Nanobody mutations against a Caudoviricetes membrane protein

A surface that mixes greasy side chains with charged and polar ones poses two problems: a binder must cover the former without burying the latter unpaired. The target here, a membrane protein from an unclassified member of the Caudoviricetes, presented such a site, largely on helices. The structures and binding changes described below were computed for each variant, not measured.

Target sequence: MDKKDVAIAASAIAITVLAVKLQDRTRKLDRLKKSARKLVNWTEIAQKVIRDTWEKHPELVGELPEDILVDISFYNIMTKEDLT

Starting nanobody: QVQLVESGGGLVQAGGSLRLSCGASGTGFIGFEDGWYRQASGKQRELVASITNLGGTEYADSVKGRFTISRDNAKNTVYLQMNSLKPEDTAVYYCKALVILGRRLESYWGQGTQVTVSS

Predicted complex (target, then binder):
Amino acid sequence: MDKKDVAIAASAIAITVLAVKLQDRTRKLDRLKKSARKLVNWTEIAQKVIRDTWEKHPELVGELPEDILVDISFYNIMTKEDLT
Amino acid sequence: QVQLVESGGGLVQAGGSLRLSCGASGTGFIGFEDGWYRQASGKQRELVASITNLGGTEYADSVKGRFTISRDNAKNTVYLQMNSLKPEDTAVYYCKALVILGRRLESYWGQGTQVTVSS
Repeated sequence: MDKKDVAIAASAIAITVLAVKLQDRTRKLDRLKKSARKLVNWTEIAQKVIRDTWEKHPELVGELPEDILVDISFYNIMTKEDLT
Repeated sequence: QVQLVESGGGLVQAGGSLRLSCGASGTGFIGFEDGWYRQASGKQRELVASITNLGGTEYADSVKGRFTISRDNAKNTVYLQMNSLKPEDTAVYYCKALVILGRRLESYWGQGTQVTVSS
């Protein structure tokens, strides 16, 4: 195997390692996107339950906890790109 | 204190279109959910469409596919695009804003805007 064949083989190995790394990061990103979409969906469900409960029995809702207000305020500034 | 200003109502022929707007003004509130309701003469007020702060929508069955609710968060404005209007869509249309003020849910209503669909 001459010097050119060794250089080609090393380059192919490097390209393969980079491709595997890229595929792994892409898969991790997809899992994070799915988790974020699940959180948004649960938040939608929770907000509708809060609204429905408040309309029928406003005394049961009362003051909303601070951590929920922070979460709702955060969702109010999210763009649709962040949600899709 | 939140104030709602509705616009865009009027007289339109069947098959026509209208776009209702509802602008919210005020400070210190967190948007939670907005909606459009309508009340025809002699009938109970009914939900037409709603939209949450996350963009989730609901529609009455009678308007699905014809009406679209949308929200411009930067302008605190909610819209109702009404297409393929029918005489049975004739009603006073009200916007409702469900917001958080002082850690509590509060609702506010607009004054109503008349929509009349002639055959």

Residues were numbered sequentially along each chain, not by an antibody scheme. Each candidate was made from and compared with the best design so far, called the reference.

The first candidate had glycine in place of the binder's Leu54, a CDR2 residue that lay against target Thr43, Glu44 and Tyr75. The mutation yielded a looser predicted binder. Glycine only grazed the target, and binder Thr52 lost its packing on target Glu44, so reduced nonpolar contact was the likely cost.

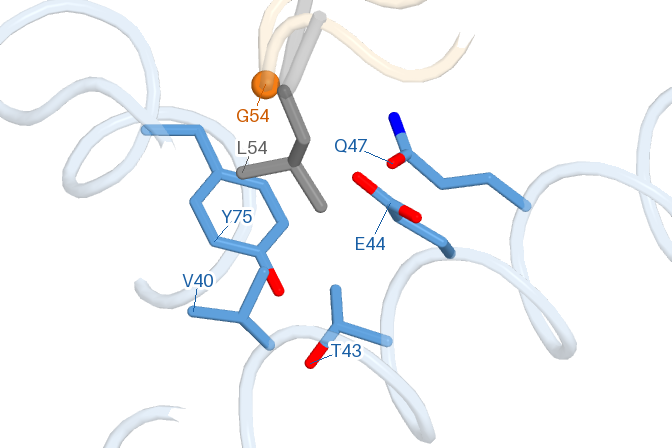
Glycine (orange, new) in place of binder Leu54 (gray, old), with target Val40, Thr43, Glu44, Gln47 and Tyr75 in blue. Throughout, dashed lines are the polar contacts of just the one model drawn; the text counts only contacts that most of the models share.

The next candidate combined tyrosine in place of Ile30, histidine in place of Gly56 and Arg104, and methionine in place of Ile100. Ile30 had brushed the target, Gly56 had hydrogen-bonded through its backbone to target Glu44, Ile100 had packed on target Leu64, Leu69 and Ile72, and Arg104 on target Gly62 and Glu63. Predicted association was strongly disfavored relative to the reference. No reliable pose emerged, and no single mutation could be blamed.

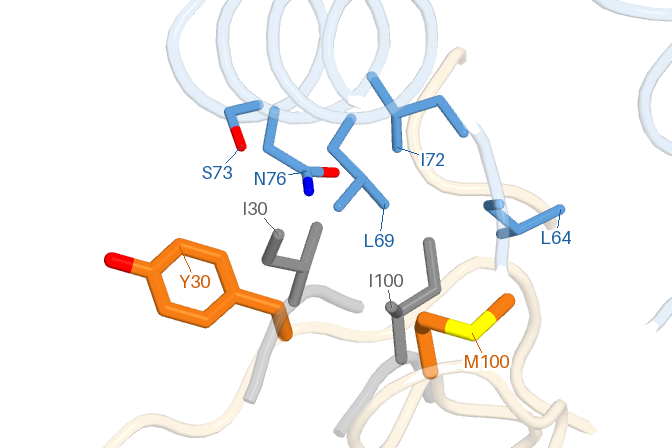
Tyrosine in place of Ile30 and methionine in place of Ile100, overlaid on the earlier pose near target Leu64, Leu69, Ile72 and Asn76.

In CDR1, leucine was tried in place of Phe32, whose ring rested on target Gln47, Ile50 and Ile72. With this mutation, affinity was predicted to rise. Leucine kept only the Ile72 contact, while binder Ile30 gained packing on target Leu69 and binder Leu54 on target Val40. The smaller side chain may have let the neighboring loops settle more favorably. This candidate became the reference.

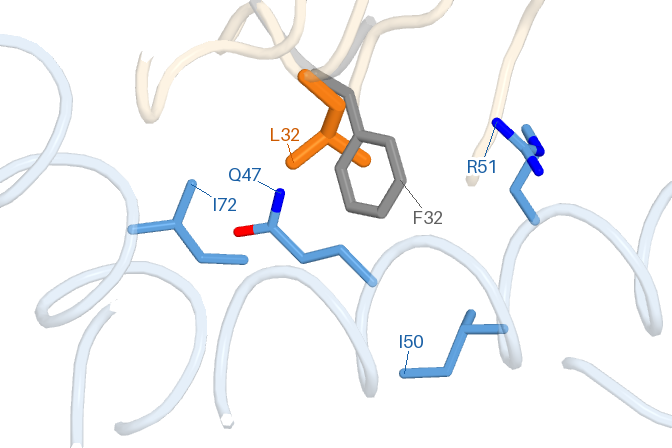
Leucine in place of Phe32, beside target Gln47, Ile50, Arg51 and Ile72.

Tyrosine was then put in place of Phe29, a CDR1 residue with no steady target contact. The variant showed essentially unchanged predicted binding and was not kept. Tyrosine also stayed clear of the target, presumably leaving its hydroxyl nothing to bond with there.

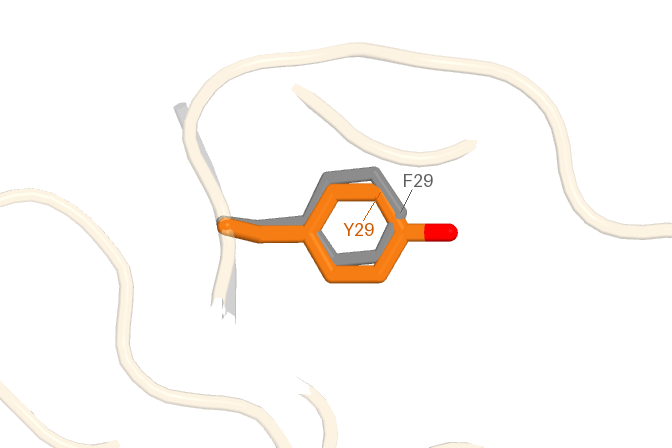
Tyrosine in place of Phe29, with no target residue near enough to be drawn.

Another candidate carried serine in place of Thr52, histidine in place of Asn53, phenylalanine in place of Ile100 and isoleucine in place of Leu105. The two CDR2 residues had hydrogen-bonded to target Glu44, Gln47 and Asn76, and the two CDR3 residues had covered target Leu64, Leu69 and Trp54. Its affinity was estimated to be far lower than that of the reference. The complex could not be modelled with confidence, and the polar and nonpolar changes could not be separated.

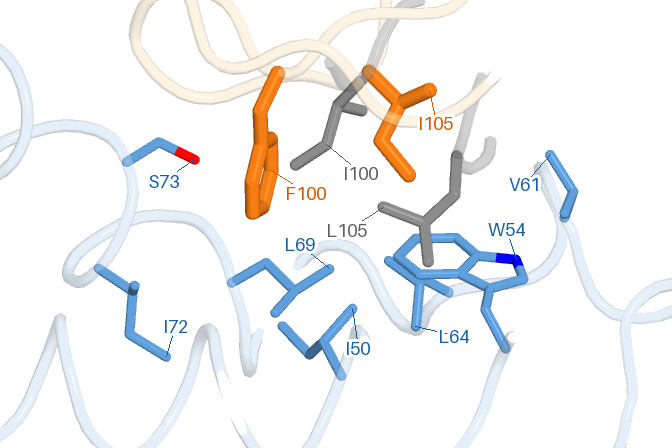
Phenylalanine in place of Ile100 and isoleucine in place of Leu105, near target Ile50, Trp54, Leu64, Leu69 and Ile72.

Glycine in place of Leu54 was next paired with valine in place of Leu98. Leu54 had contacted target Val40, Thr43, Glu44 and Tyr75, and Leu98, in CDR3, had contacted target Arg51 and Trp54. Together they yielded a looser predicted binder. Valine reached only Trp54, glycine made little contact, and CDR1 lost its packing on target Ile72 and its backbone hydrogen bond to target Asn76. Shortening both side chains may have unsettled that loop.

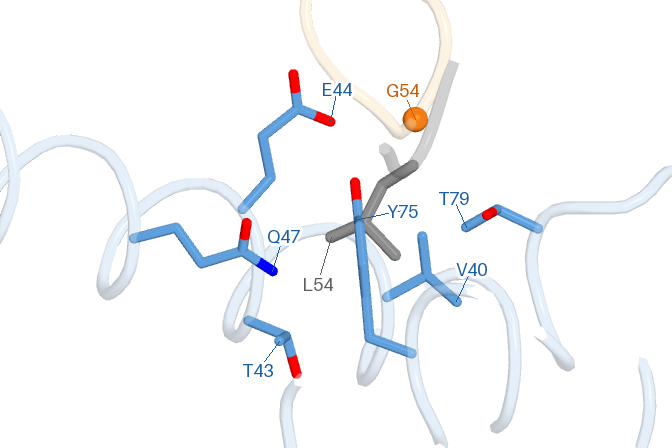
Glycine in place of Leu54, near target Val40, Thr43, Glu44, Tyr75 and Thr79.

Arginine in place of Glu58 reversed a CDR2 charge that had formed a salt bridge with target Lys48. For this binder, modelled association was disfavored relative to the reference. Arginine found another partner in target Glu55, but CDR1 lost contacts with target Leu69, Ile72 and Asn76. The new ion pair apparently did not repay those losses.

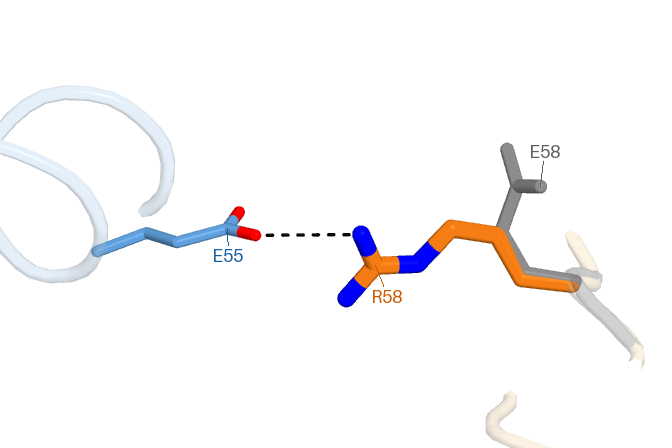
Arginine in place of Glu58, beside target Glu55, with the old binder overlaid on the new pose.

Phenylalanine was placed alone in place of Leu105, the CDR3 residue resting on target Trp54. Affinity was predicted to fall steeply, and no dependable pose was obtained. Although aromatic rings can pack well against tryptophan, the larger, stiffer side chain probably did not fit the space available.

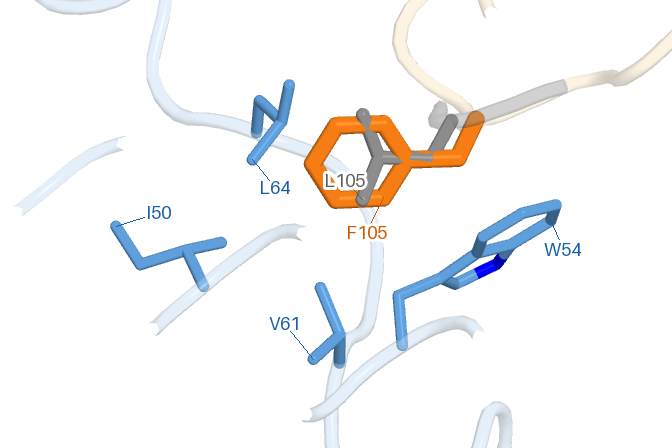
Phenylalanine in place of Leu105, near target Ile50, Trp54, Val61 and Leu64.

Glycine in place of Leu54 was also combined with asparagine in place of Gly102. The leucine still lay on target Val40, Thr43, Glu44 and Tyr75, while Gly102, in CDR3, only skimmed target Glu63. This variant showed better predicted binding and became the reference. Neither new residue made substantial contact, and binder Thr52 lost its hydrogen bond to target Glu44. However, binder Asn53 gained packing on target Tyr75 and a backbone hydrogen bond to target Thr79, perhaps through a more flexible CDR2. The contacts did not explain why glycine fared differently in this pairing, and Asn102 was never tested alone.

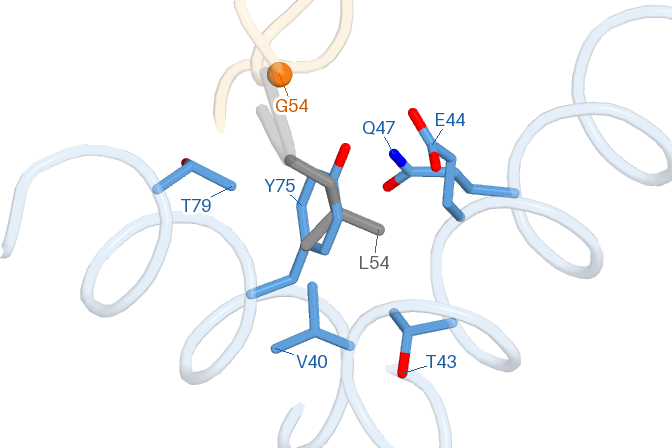
Glycine in place of Leu54, with target Val40, Thr43, Glu44, Gln47, Tyr75 and Thr79.

Valine in place of Leu98 was then tested singly, shortening the side chain that lay on target Arg51 and Trp54. Affinity was estimated to be close to that of the reference, which was retained. Valine lost Arg51 but kept Trp54, suggesting that a smaller aliphatic group sufficed here.

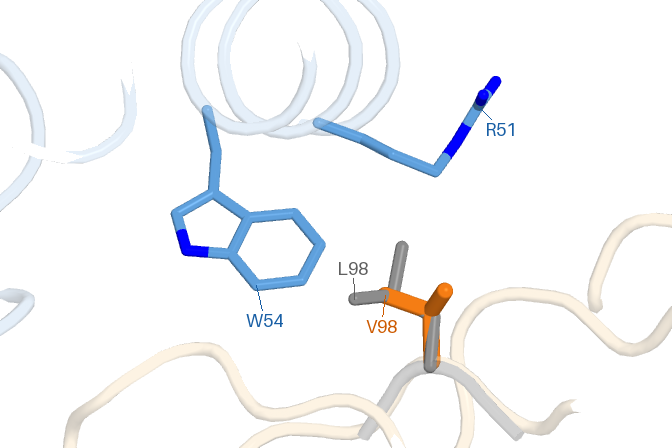
Valine in place of Leu98, beside target Arg51 and Trp54.

The following candidate had alanine in place of Gly31, serine in place of Arg103, asparagine in place of Arg104 and isoleucine in place of Leu105. Gly31 had made a backbone hydrogen bond to target Asn76, the arginines had lain along target Gly62, Glu63, Leu64 and Leu69, and Leu105 had touched target Ile50, Trp54 and Leu64. The set yielded a much looser predicted binder with no trustworthy pose. Removing two long, positive side chains beside an acidic loop was one plausible cause among several.

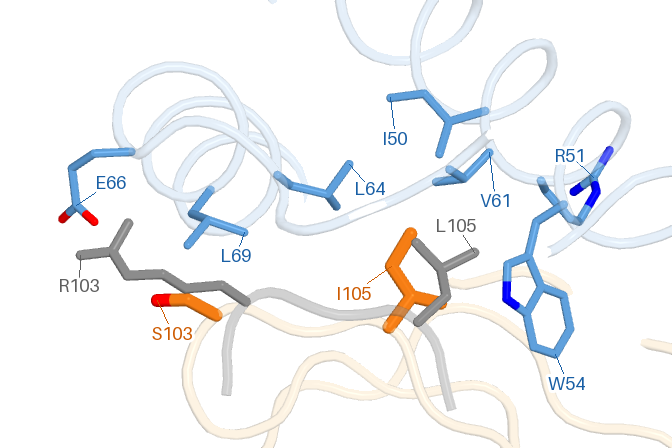
Serine in place of Arg103 and isoleucine in place of Leu105, overlaid on the earlier pose near target Ile50, Trp54, Leu64, Glu66 and Leu69.

A further candidate had aspartate in place of Glu33, alanine in place of Gly56 and Glu106, and valine in place of Leu98. Glu33, in CDR1, had formed a salt bridge with target Arg51 but also sat near the like charge of target Glu55. Leu98 had packed on target Arg51 and Trp54, and the other two had made little or no contact. Predicted association was favored over the reference, and all four mutations were carried forward. Aspartate kept the salt bridge, packed on Arg51 and no longer approached Glu55; valine held both contacts, and the alanines added none. The shorter acid may have eased repulsion, although its contribution was not isolated.

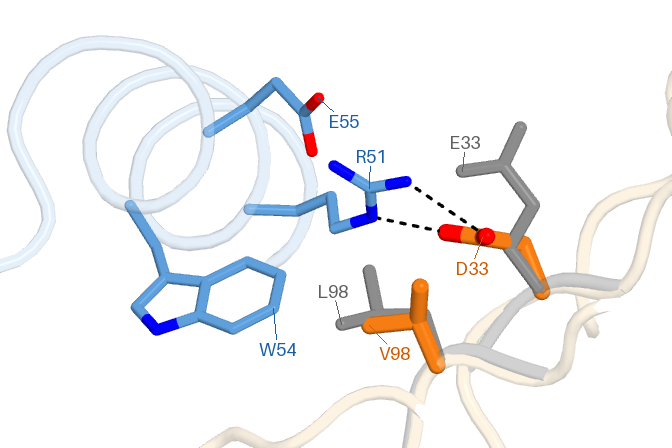
Valine in place of Leu98 and aspartate in place of Glu33, with target Arg51, Trp54 and Glu55.

Leucine was introduced in place of Asn53, which hydrogen-bonded to target Gln47, Asn76 and Thr79 and packed on target Tyr75 and Asn76. Affinity was expected to fall sharply. Leucine preserved the packing but none of the hydrogen bonds, and binder Gly31 lost its own bond to Asn76. Similar size evidently could not substitute for the amide's polarity.

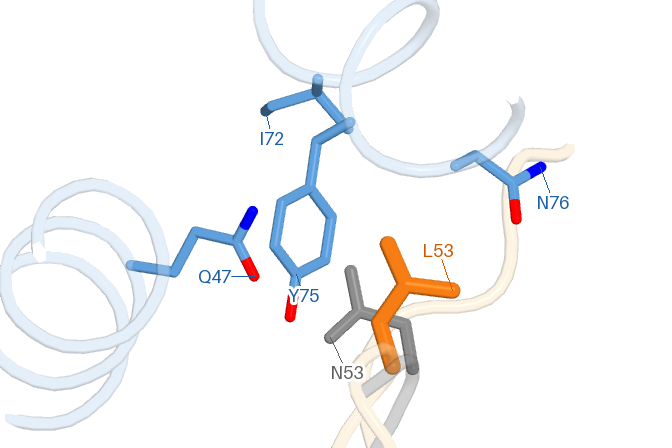
Leucine in place of Asn53, among target Gln47, Ile72, Tyr75 and Asn76.

Serine in place of Asn53 put a small hydroxyl into the same network. This variant showed much poorer predicted binding. Serine retained only the hydrogen bond to target Asn76. Taken with the leucine result, this suggested that the position needed both polarity and enough reach to bridge target Gln47 and Asn76.

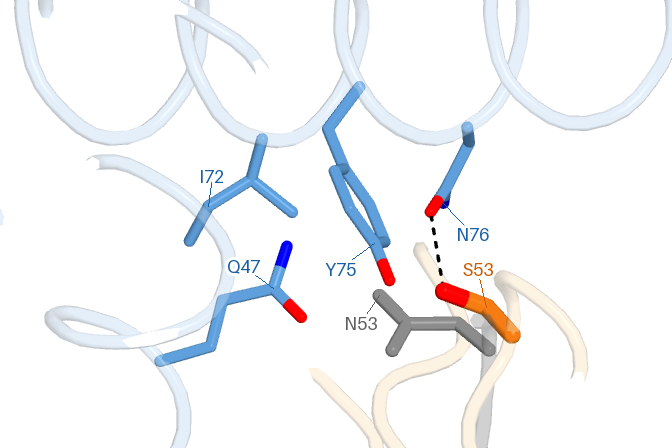
Serine in place of Asn53, among target Gln47, Ile72, Tyr75 and Asn76.

Alanine in place of Asp33 removed the carboxylate paired with target Arg51. Affinity was estimated to be far lower than that of the reference. Alanine made no steady contact, the pose shifted, and binder Ile30 left target Leu69 and Ile72. The salt bridge had probably helped to fix the binder's orientation.

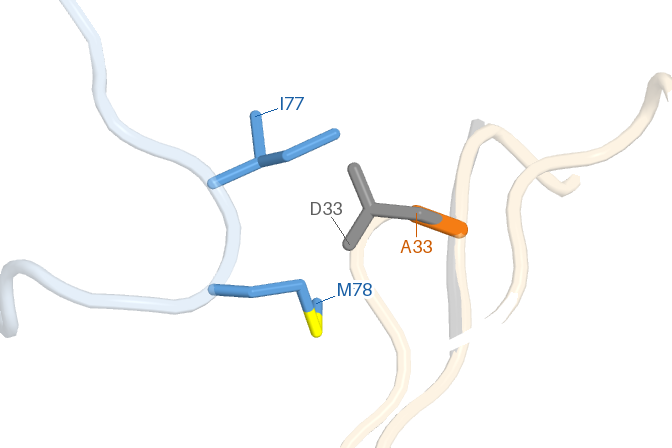
Alanine in place of Asp33, with target Ile77 and Met78 and the old binder overlaid on the new pose.

Another combination had tyrosine in place of Phe29, phenylalanine in place of Leu32, leucine in place of Gly54 and arginine in place of Asn102. Of the outgoing residues, only Leu32 had packed firmly, on target Ile72. These mutations yielded a much looser predicted binder. The restored Phe32 and Leu54 touched more of the target, but binder Asn53 lost target Tyr75 and Thr79, and framework Asn73 lost target Lys80. The added bulk may have displaced more valuable contacts, though no one mutation was shown to be responsible.

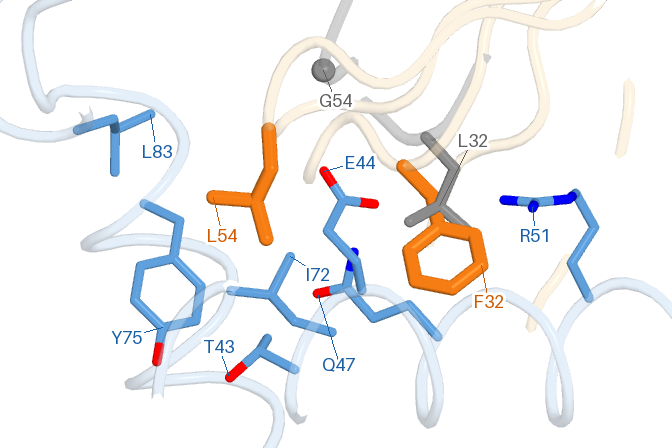
Leucine in place of Gly54 and phenylalanine in place of Leu32, near target Thr43, Glu44, Gln47, Arg51, Ile72 and Tyr75.

Threonine was tried in place of Gly54, which only grazed target Tyr75 and Thr79. Modelled association was strongly disfavored relative to the reference. Threonine packed on target Glu44 and Tyr75, but binder Asn53 lost its packing on target Asn76 and its backbone bond to Thr79. In this background, a side chain at binder position 54 appeared to hinder the placement of its neighbor.

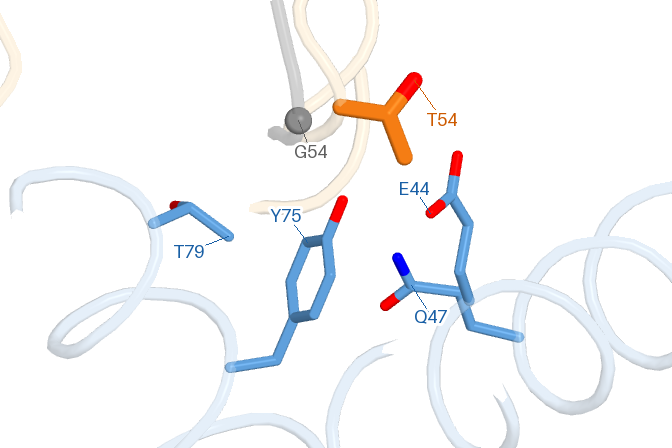
Threonine in place of Gly54, near target Glu44, Gln47, Tyr75 and Thr79.

The best design overall carried Leu32, Asp33, Gly54, Ala56, Val98, Asn102 and Ala106. Its interface was modelled with confidence, and its predicted binding was far better than that of the starting nanobody.

Final design: QVQLVESGGGLVQAGGSLRLSCGASGTGFIGLDDGWYRQASGKQRELVASITNGGATEYADSVKGRFTISRDNAKNTVYLQMNSLKPEDTAVYYCKAVVILNRRLASYWGQGTQVTVSS

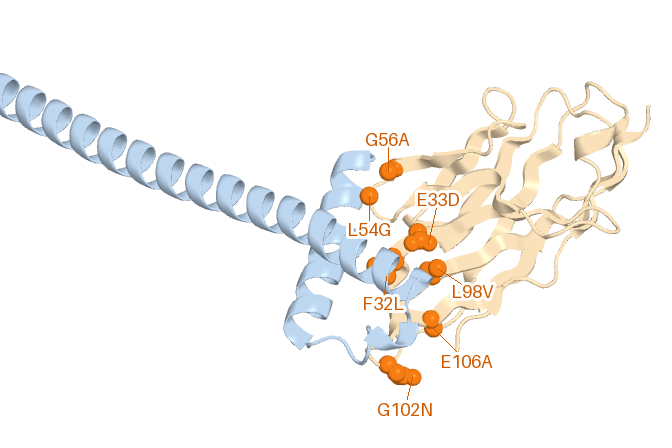
The final complex, with the target pale blue, the binder pale orange and the side chains that differ from the start as orange spheres.

The predictions favored two polar anchors on the binder: an acid at position 33 paired with target Arg51, and asparagine at 53 bridging target Gln47 and Asn76, supported by the backbone bond from Gly31. Around them they favored aliphatic packing, with Ile30 and Leu32 on target Ile72, Ile100 on target Leu64 and Leu69, and valine or leucine at 98 and leucine at 105 on target Trp54. Binder Arg103 and Arg104 lay along the loop bearing target Glu63, although neither was varied alone. Glycine at binder position 54 was favored only in designs that also held Asn102, where Asn53 reached target Thr79. The predictions argued against phenylalanine at binder positions 32 and 105, alanine at 33, leucine or serine at 53, charge reversal at 58, and added bulk that gained contacts at the anchors' expense.